# Fitting an antibody to a heparinase II/III-like protein

The target, a heparinase II/III-like C-terminal domain-containing protein from Caulobacteraceae: MAIRFHLAPNVRATIARDQRSVLIQGPTTPAWWLRNDAAEVAIEHSVHYEDGLPRQTSQVVLRARAPAGAGARIRWKLAQVPPQA

The starting antibody Fv: VH: EVQLVESGGGLIQPGGSLRLSCAASGLTVSDYFMHWVRQAPGKGLEWVSVLINTGNTYYADSVKGRFTISRNNSKNTLYLQMNSLRAEDTAIYYCARGKNLGLDSWGQGTLVTVSS VL: DIQMTQSPSSVSASVGDRVTITCRASQGIDFDLAWYQQKPGKAPQLLIYATDKLQSGVPPRFSGSGSGTDFTLTITSLQPEDFASYYCQQDSGGPRVTFGGGTKVEIK

Modelled complex:
């Protein structure tokens, strides 16, 4: 099972090595954390069509592992990054 | 094997300063959210501060303006600079790593006693 | 900040008993709840993250449940090594966290 978050072209996603929280930054503030309990998180290529023309972008991919005979579940939420203290 | 070792605790008078260190092995501190958590004698756990992998820092209201979290990546070490210490800062101070939505590795703590 | 109210503050139990500890958040925290065990003189250890996921090496007699504001840690068939203090922790205000007040599980 995979959940894919396709990003607009000016949006970046960054994951820390070995962490599941994904920082999502657009052209304006604030930034967001994509918090999740997925087994794997990846940044993959994607395409956004604007006025019938393709633009290169990214997607965040959350993957679950489904053990034999078990259902798969991925929980996620977006949380605003608070200002630095 | 992940290991976190705190040091720098001791006895200090109110208004004094201490710097705690947390030496890490088996992990790179800049890859993770790194936390300080304290526990006053006979009391529960109290979150103190976090340094996240982007370099941003956050503090509990009770220590904001007095404590500073930082790291030295070449030494793979997390620090807590504690200024203007008060009696209520007396506690065991733990260093902990945040991973997979939990604090999954903890040091054994260093005792800070603030007393006249 | 999000307040975490943990109850009971202590419980007396015997080996083999089922023990239930609750934690209530002052506002919705979705699934961002962890549970920790702490034995006297030792650092806390992570038991459960994301409400109901067992940390590696944690025995299956520990389980977590709940959502939103109300969360439960259950120990089925209490063992001698389970006499300890237990803390819940929210991480929904991330990166800021809050702990519950703790529950001491004691020998009856």
């Amino acid at each position: 099972m995979a959940i894919r978050f396709h990003l607009a072209p000016n949006v970046r996603a960054t994951i820390a090595r070995d962490q599941r929280s994904v920082l999502i930054q657009g052209p304006t503030t604030p930034a967001w954390w994509l918090r999740n309990d997925a087994a794997e998180v990846a940044i993959e290529h994607s395409v956004h069509y604007e006025d019938g023309l393709p633009r290169q972008t990214s997607q965040v991919v959350l993957r679950a592992r489904a053990p034999a005979g078990a259902g798969a579940r991925i929980r996620w939420k977006l949380a605003q990054v608070p200002p630095q203290a | 094997e992940v290991q976190l070792v705190e040091s720098g605790g001791g006895l200090i008078q109110p208004g004094g300063s201490l710097r705690l260190s947390c030496a890490a092995s088996g992990l790179t501190v800049s890859d993770y959210f790194m936390h300080w958590v304290r526990q006053a004698p006979g009391k529960g756990l109290e979150w103190v501060s976090v340094l996240i992998n982007t370099g941003n820092t956050y503090y509990a209201d009770s220590v904001k303006g007095r404590f500073t979290i930082s790291r030295n990546n070449s030494k793979n070490t997390l620090y807590l600079q504690m200024n203007s210490l008060r009696a209520e800062d007396t506690a065991i101070y733990y260093c902990a790593r945040g991973k997979n939505l939990g604090l999954d590795s903890w040091g054994q703590g260093t005792l800070v006693t603030v007393s006249s | 900040d999000i307040q975490m109210t943990q109850s009971p503050s202590s419980v007396s139990a015997s080996v083999g008993d089922r023990v239930t500890i609750t934690c209530r958040a002052s506002q919705g925290i979705d699934f961002d709840l962890a549970w920790y065990q702490q034995k006297p003189g030792k650092a806390p250890q992570l038991l459960i993250y994301a409400t109901d996921k067992l940390q590696s090496g944690v025995p299956p007699r520990f389980s977590g449940s709940g959502s939103g504001t109300d969360f439960t840690l259950t120990i089925t068939s209490l063992q001698p090594e389970d006499f300890a203090s237990y803390y819940c922790q929210q991480d929904s205000g991330g990166p800021r966290v809050t702990f519950g007040g703790g529950t001491k599980v004691e020998i009856k």

The site spans strands carrying Trp33, Arg35 and Lys77, and loops carrying Asp18, Asp37, Arg73, Arg75 and Pro82. Antibody residues are marked VH or VL and numbered sequentially along each chain; unmarked residues are the target's.

Every statement about binding comes from predicted structures, with nothing measured. Each step makes two replacements in the parent, the best design so far, so their separate effects are uncertain.

## VL Phe31 and the CDR2 loops

Q: What happens with leucine in place of VH Phe33 and asparagine in place of VL Phe31?

A: Predicted affinity falls sharply, and no reliable binding arrangement emerges. In the parent, VH Phe33 rests against Trp33 and VL Phe31 against Arg75 and Trp76. Smaller side chains probably cover these broad surfaces poorly.

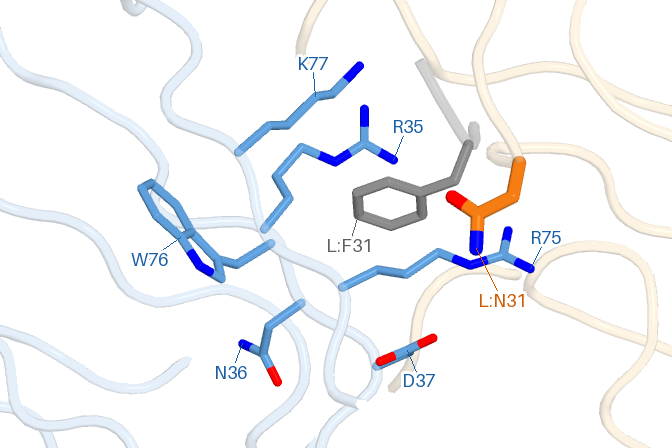
Asparagine in place of VL Phe31 near Arg75 and Trp76, with the old side chain gray, the new one orange and target residues blue. Each close-up shows one of several predicted models, with close polar atoms joined by dashes; the text goes by what most predictions agree on, which may be fewer bonds.

Q: What about phenylalanine in place of VH Asn53 and tyrosine in place of VL Lys53?

A: The modelled interface improves, and this becomes the parent. VH Asn53 only grazed Ala16 and Trp33, whereas the ring settles against both. VL Tyr53 gives up lysine's salt bridge to Asp37 but still touches and hydrogen-bonds to it. Added nonpolar contact may help, as may removing a positive charge near Arg73 and Arg75.

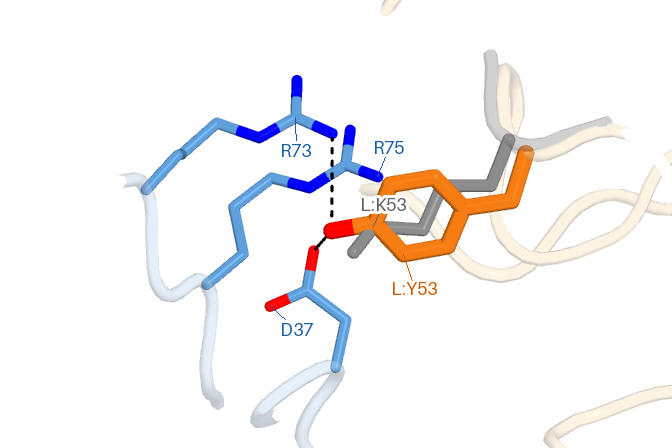
Tyrosine in place of VL Lys53, with Asp37, Arg73 and Arg75.

Q: How does the design fare with aspartate in place of VL Phe31 and arginine in place of VL Tyr53?

A: The predicted effect is strongly negative, leaving the binding position uncertain. Gone are the rings that met Asn36, Arg75 and Trp76, and Asp37, respectively. Although the new charges look complementary to Arg75 and Asp37, they seem a poor substitute for aromatic contact.

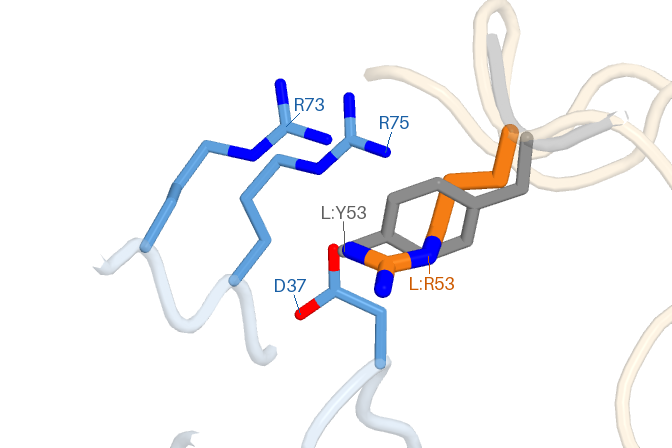
Arginine in place of VL Tyr53, overlaid on the parent's pose beside Asp37, Arg73 and Arg75.

## The CDR3 loops and their neighbors

Q: What follows from arginine in place of VH Gly98 and histidine in place of VL Ser92?

A: Predicted affinity falls. Where glycine hardly reached Asp18, arginine forms a salt bridge and also hydrogen-bonds to Ser21; histidine keeps serine's hydrogen bond to Lys77. But the new positive charge lies near Arg35, which loses its salt bridge with VL Asp32. That disturbance may outweigh the gains.

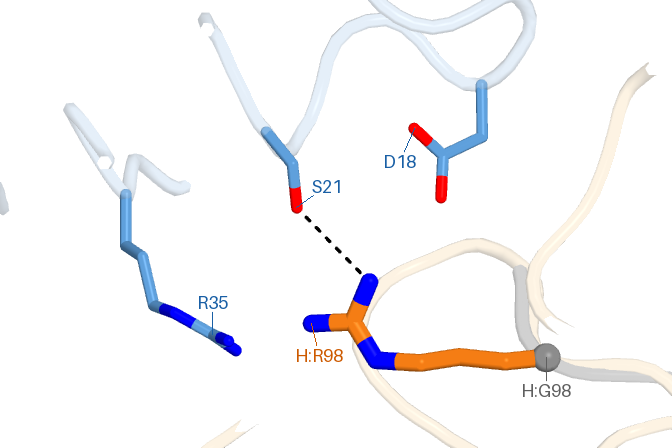
Arginine in place of VH Gly98, with Asp18, Ser21 and Arg35.

Q: And glutamine in place of both VL Phe31 and VL Asp91?

A: The pair is computed to be highly unfavorable, with no dependable pose. VL Asp91 held Arg35 through a salt bridge and a backbone hydrogen bond. Neutral glutamine cannot supply that charge, or replace the ring against Arg75 and Trp76, so either loss could be responsible.

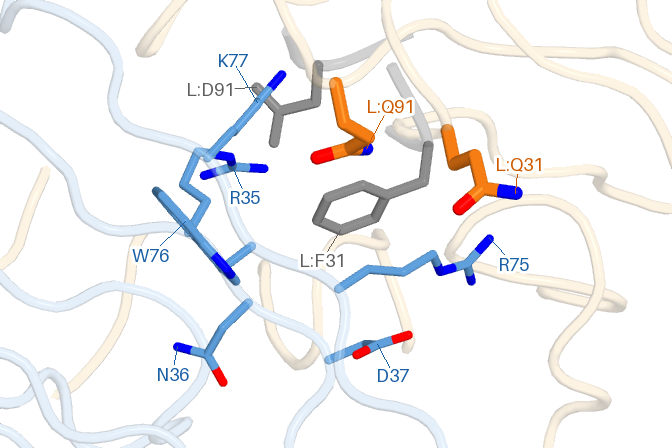
Glutamines in place of VL Phe31 and VL Asp91, overlaid on the parent's pose near Arg35, Arg75 and Trp76.

Q: What comes of leucine in place of VH Tyr58 and histidine in place of VL Ser92?

A: The modelled interface deteriorates badly, and the antibody cannot be placed with confidence. VH Tyr58 lay against Pro82 and hydrogen-bonded to its backbone; leucine has neither ring nor hydroxyl. The same histidine kept serine's Lys77 bond in an earlier, milder setback, so suspicion falls mainly on leucine.

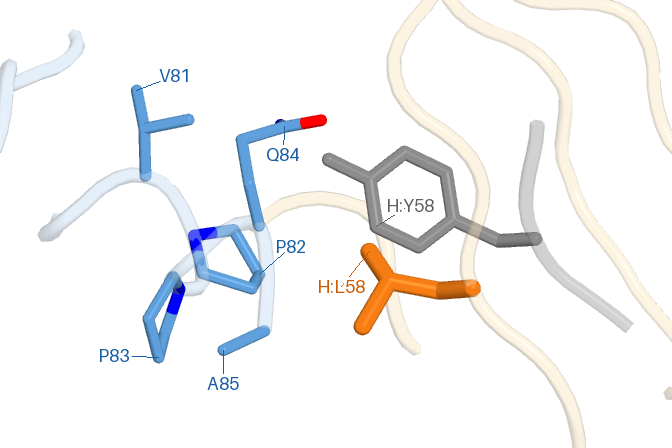
Leucine in place of VH Tyr58, with Val81, Pro82 and Gln84.

Q: How about arginine in place of VH Asn100 and isoleucine in place of VL Phe31?

A: Predicted affinity falls steeply, with no trustworthy pose. VH Asn100 only brushed Asp18 and Arg20, and arginine might be repelled by the latter. Isoleucine stays nonpolar but lacks the flat face that VL Phe31 offers Arg75 and Trp76, suggesting that shape matters too.

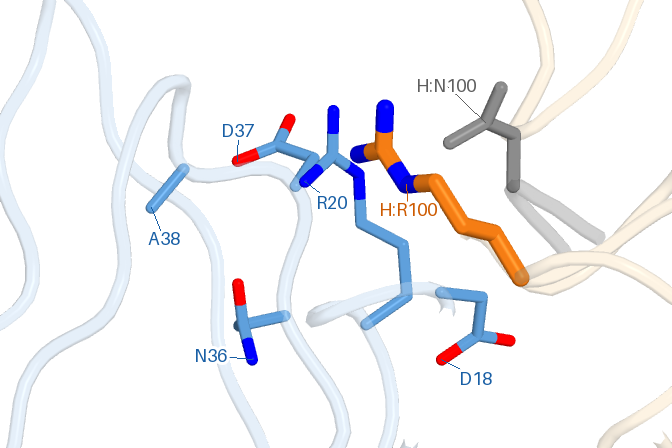
Arginine in place of VH Asn100, overlaid on the parent's pose near Asp18 and Arg20.

Q: What does tryptophan do in place of both VH Leu101 and VL Asp52?

A: The predicted effect is heavily negative, and the complex has no convincing arrangement. VH Leu101 leaned on Arg20, while VL Asp52 formed salt bridges with Arg73 and Arg75. Tryptophan removes that charge pairing and may be too bulky at either position.

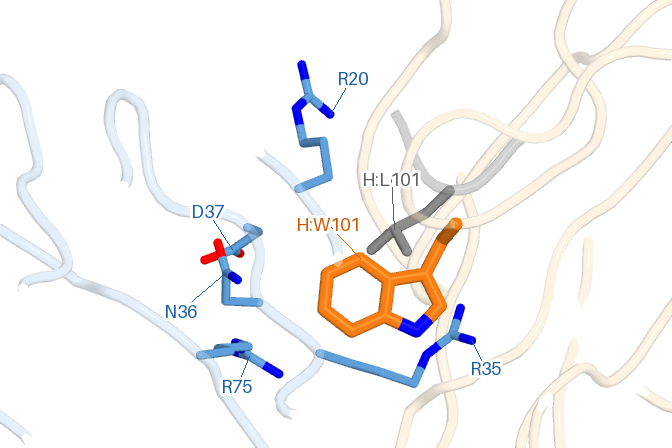
Tryptophan in place of VH Leu101, with Arg20, Arg35 and Asn36.

## Facing Trp33 and the charged residues

Q: What happens with alanine in place of VH Ile52 and arginine in place of VH Lys99?

A: Predicted affinity is about unchanged, and the parent stays. Alanine loses isoleucine's contact with Trp33, arginine touches Asp18 as lysine did, and VL Phe31 now reaches Lys77. Either isoleucine contributes little or the other changes offset its loss.

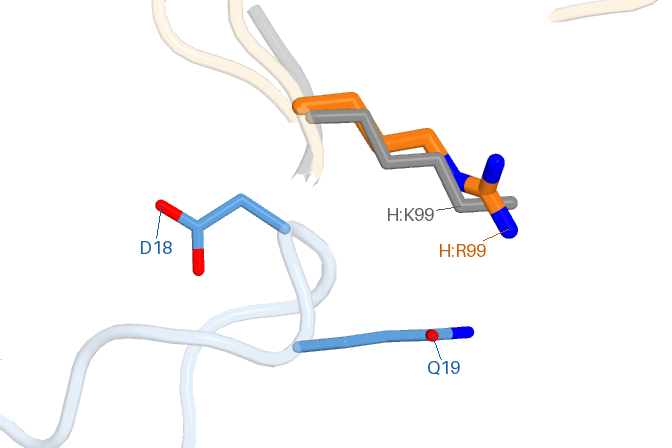
Arginine in place of VH Lys99, with Asp18 and Gln19.

Q: What about arginine in place of VL Asp52 and phenylalanine in place of VL Tyr53?

A: These replacements are computed to be very unfavorable, and no pose is well supported. A positive charge takes over from the acid that paired with Arg73 and Arg75, making repulsion likely. Phenylalanine also lacks tyrosine's hydroxyl for hydrogen bonding to Asp37.

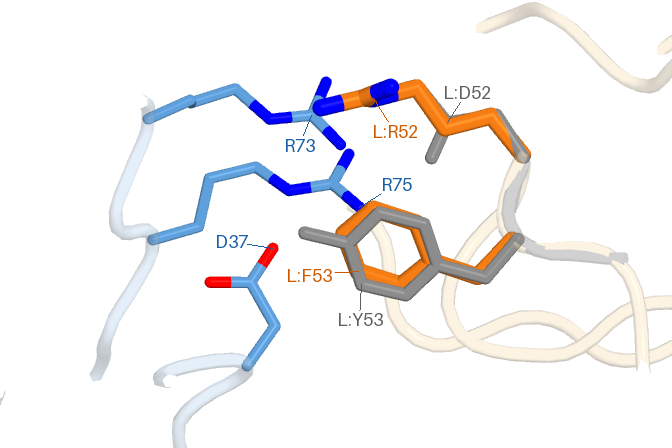
Arginine in place of VL Asp52 and phenylalanine in place of VL Tyr53, overlaid on the parent's pose with Asp37, Arg73 and Arg75.

Q: What results from tryptophan in place of VH Ile52 and methionine in place of VL Gly94?

A: Predicted affinity rises, giving a new parent. Tryptophan keeps the Trp33 contact and extends to Val81. Methionine lies along Trp33 and Arg35, which glycine scarcely reached. VH Phe33 also gains contact with Ser21, while VH Asn56 no longer rests on Gln84. Both larger side chains plausibly fill spare room around Trp33.

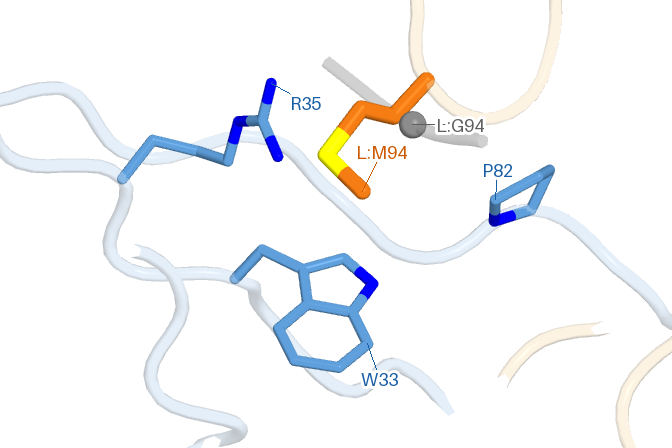
Methionine in place of VL Gly94, with Trp33, Arg35 and Pro82.

Q: How does tyrosine fare in place of both VH Asn100 and VL Phe31?

A: The modelled interface deteriorates. VH Tyr100 touches and hydrogen-bonds to Arg20, but asparagine's backbone bond to Asp18 disappears, as does the contact of VH Leu101 with Arg20. VL Tyr31 stays against Arg75 and hydrogen-bonds to its backbone, yet leaves Trp76. The new bonds, including one from the VL Asp91 backbone to Arg35, apparently do not repay these losses.

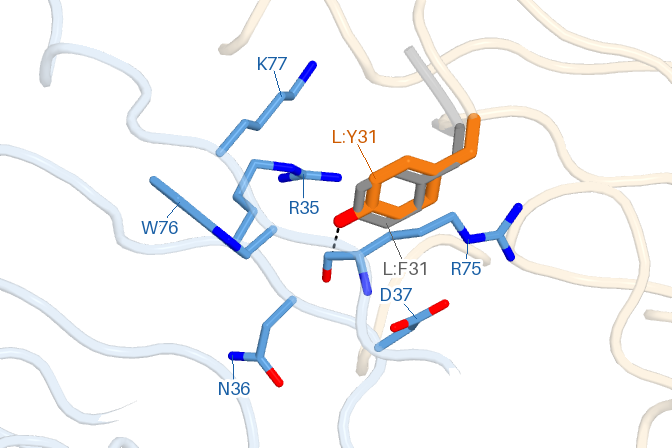
Tyrosine in place of VL Phe31, with Arg75, Trp76 and Lys77.

Q: And leucine in place of VH Lys99, with tyrosine in place of VL Asp32?

A: The predicted effect is negative. Leucine still touches Asp18, though without a complementary charge. Tyrosine lies against Arg35 and Lys77 but forfeits aspartate's salt bridges to them. Despite some added contacts elsewhere, charge seems to matter at one or both positions.

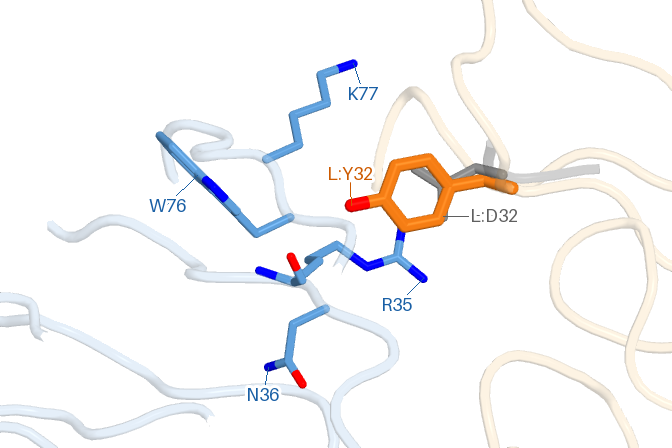
Tyrosine in place of VL Asp32, with Arg35 and Lys77.

## Around Pro82 and Arg35

Q: What follows from phenylalanine in place of VH Leu103 and tyrosine in place of VL Pro95?

A: The pair is computed to be favorable and is carried forward as the parent. Neither residue at VH 103 makes lasting contact with the target, and tyrosine meets Pro82 as proline did. VL Phe31 gains contact with Lys77, but the contacts do not clearly explain the improvement.

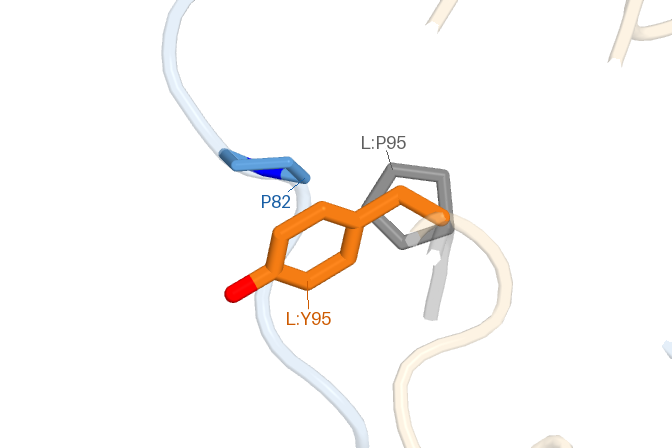
Tyrosine in place of VL Pro95, beside Pro82.

Q: What about leucine in place of VH Phe53 and threonine in place of VH Tyr58?

A: Predicted affinity falls a long way. Leucine still meets Ala16 and Trp33, but threonine loses hold of Pro82. Backbone hydrogen bonds from VH Thr57 to Gln84 and VH Asn100 to Asp18 also vanish. Losing the ring against Pro82 is the likelier cause.

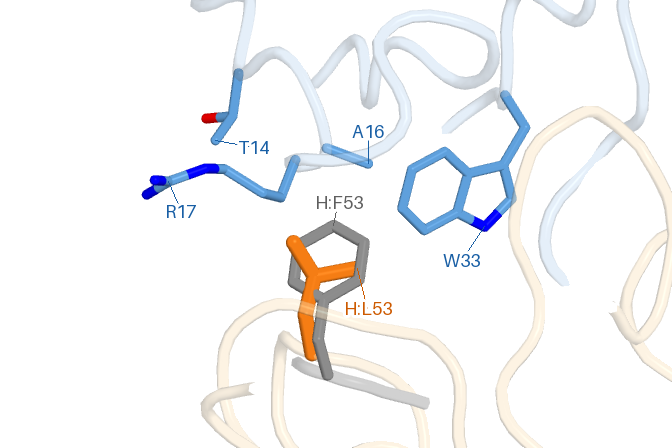
Leucine in place of VH Phe53, with Ala16 and Trp33.

Q: What comes of glutamate in place of VL Asp32 and threonine in place of VL Tyr95?

A: The predicted effect is roughly neutral, so the parent remains. Glutamate preserves the salt bridges to Arg35 and Lys77, and threonine still touches Pro82. VH Thr57 loses its bond to Gln84, and VL Phe31 its Lys77 contact. Charge appears more important than length at VL 32.

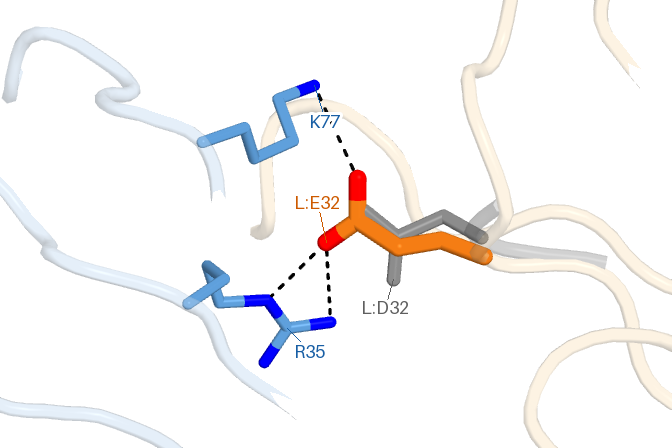
Glutamate in place of VL Asp32, with Arg35 and Lys77.

Q: What happens with asparagine in place of VH Tyr58 and valine in place of VL Tyr53?

A: The modelled interface deteriorates severely. Asparagine has no stable contact with Pro82. Valine loses the contact and hydrogen bond with Asp37, merely skimming Arg73 and Arg75, and VL Phe31 leaves Asn36. Both replacements look too short for the tyrosines' jobs.

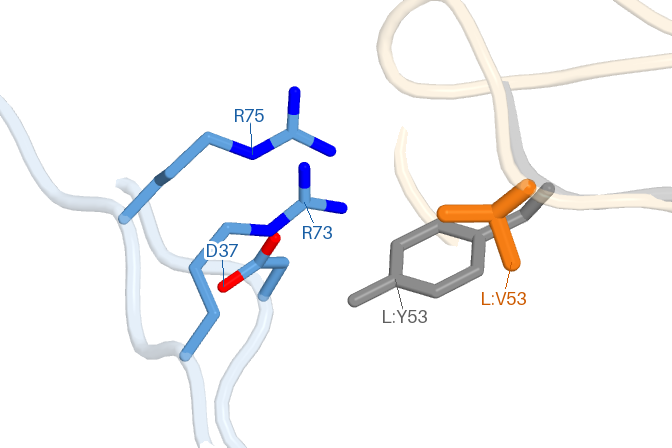
Valine in place of VL Tyr53, with Asp37, Arg73 and Arg75.

Q: How about phenylalanine in place of VH Leu101 and asparagine in place of VL Ser92?

A: Predicted affinity falls. Phenylalanine meets Arg35 and Asn36 rather than Arg20, and asparagine loses serine's hydrogen bonds to Lys77. VH Asn100 gains bonds to Ser21, Arg35 and Asn36, but VH Phe33 leaves Ser21 and VL Phe31 leaves Asn36. The rearrangement seems to cost more than it returns.

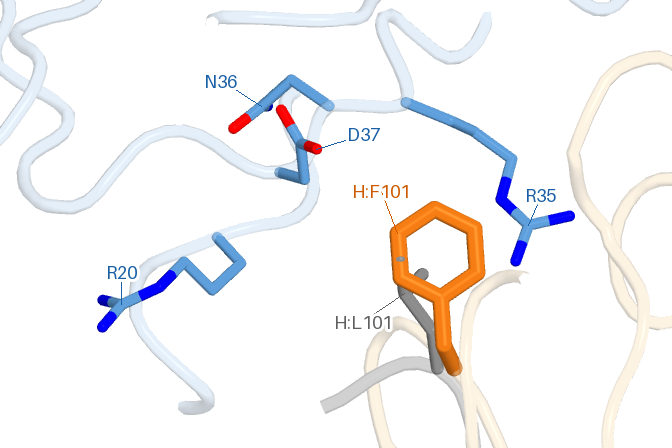
Phenylalanine in place of VH Leu101, with Arg20, Arg35 and Asn36.

## What this target wants

The best design carries VH Trp52, VH Phe53, VH Phe103, VL Tyr53, VL Met94 and VL Tyr95. Its predicted affinity is far above the starting antibody's, and its interface is modelled with confidence.

Its sequence: VH: EVQLVESGGGLIQPGGSLRLSCAASGLTVSDYFMHWVRQAPGKGLEWVSVLWFTGNTYYADSVKGRFTISRNNSKNTLYLQMNSLRAEDTAIYYCARGKNLGFDSWGQGTLVTVSS VL: DIQMTQSPSSVSASVGDRVTITCRASQGIDFDLAWYQQKPGKAPQLLIYATDYLQSGVPPRFSGSGSGTDFTLTITSLQPEDFASYYCQQDSGMYRVTFGGGTKVEIK

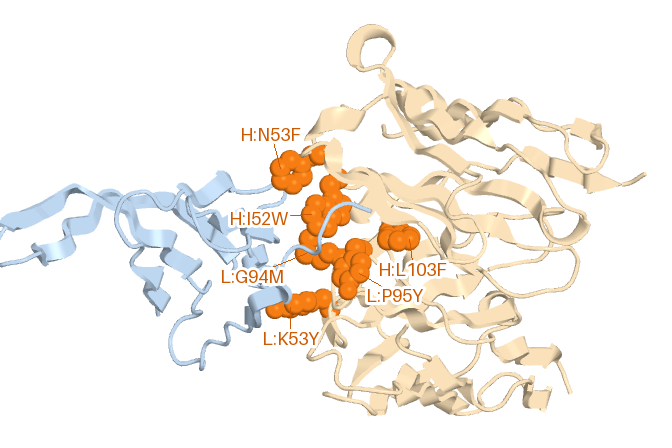
The final complex, with the target pale blue, the antibody pale orange and side chains that differ from the start as orange spheres.

The predictions favor large nonpolar side chains around Trp33, supplied by VH Phe33, VH Trp52, VH Phe53 and VL Met94. They also favor phenylalanine at VL 31 against Arg75 and Trp76, tyrosine at VH 58 against Pro82, and tyrosine at VL 53 beside Asp37.

The basic residues are best met by acids: VL Asp52 for Arg73 and Arg75, and aspartate or glutamate at VL 32 for Arg35 and Lys77. VL Asp30 and VH Asp31, never varied, pair with Lys77 and Arg17. Serine is preferred at VL 92 and leucine at VH 101, while VH 99 appears to accept lysine or arginine, and VL 95 seems tolerant.

Since replacements came in pairs, these preferences are inferences. The predictions argue against shrinking the aromatics at VL 31, VL 53 and VH 58, removing the acids, or adding positive charge near the target's arginines, even when that creates a new salt bridge.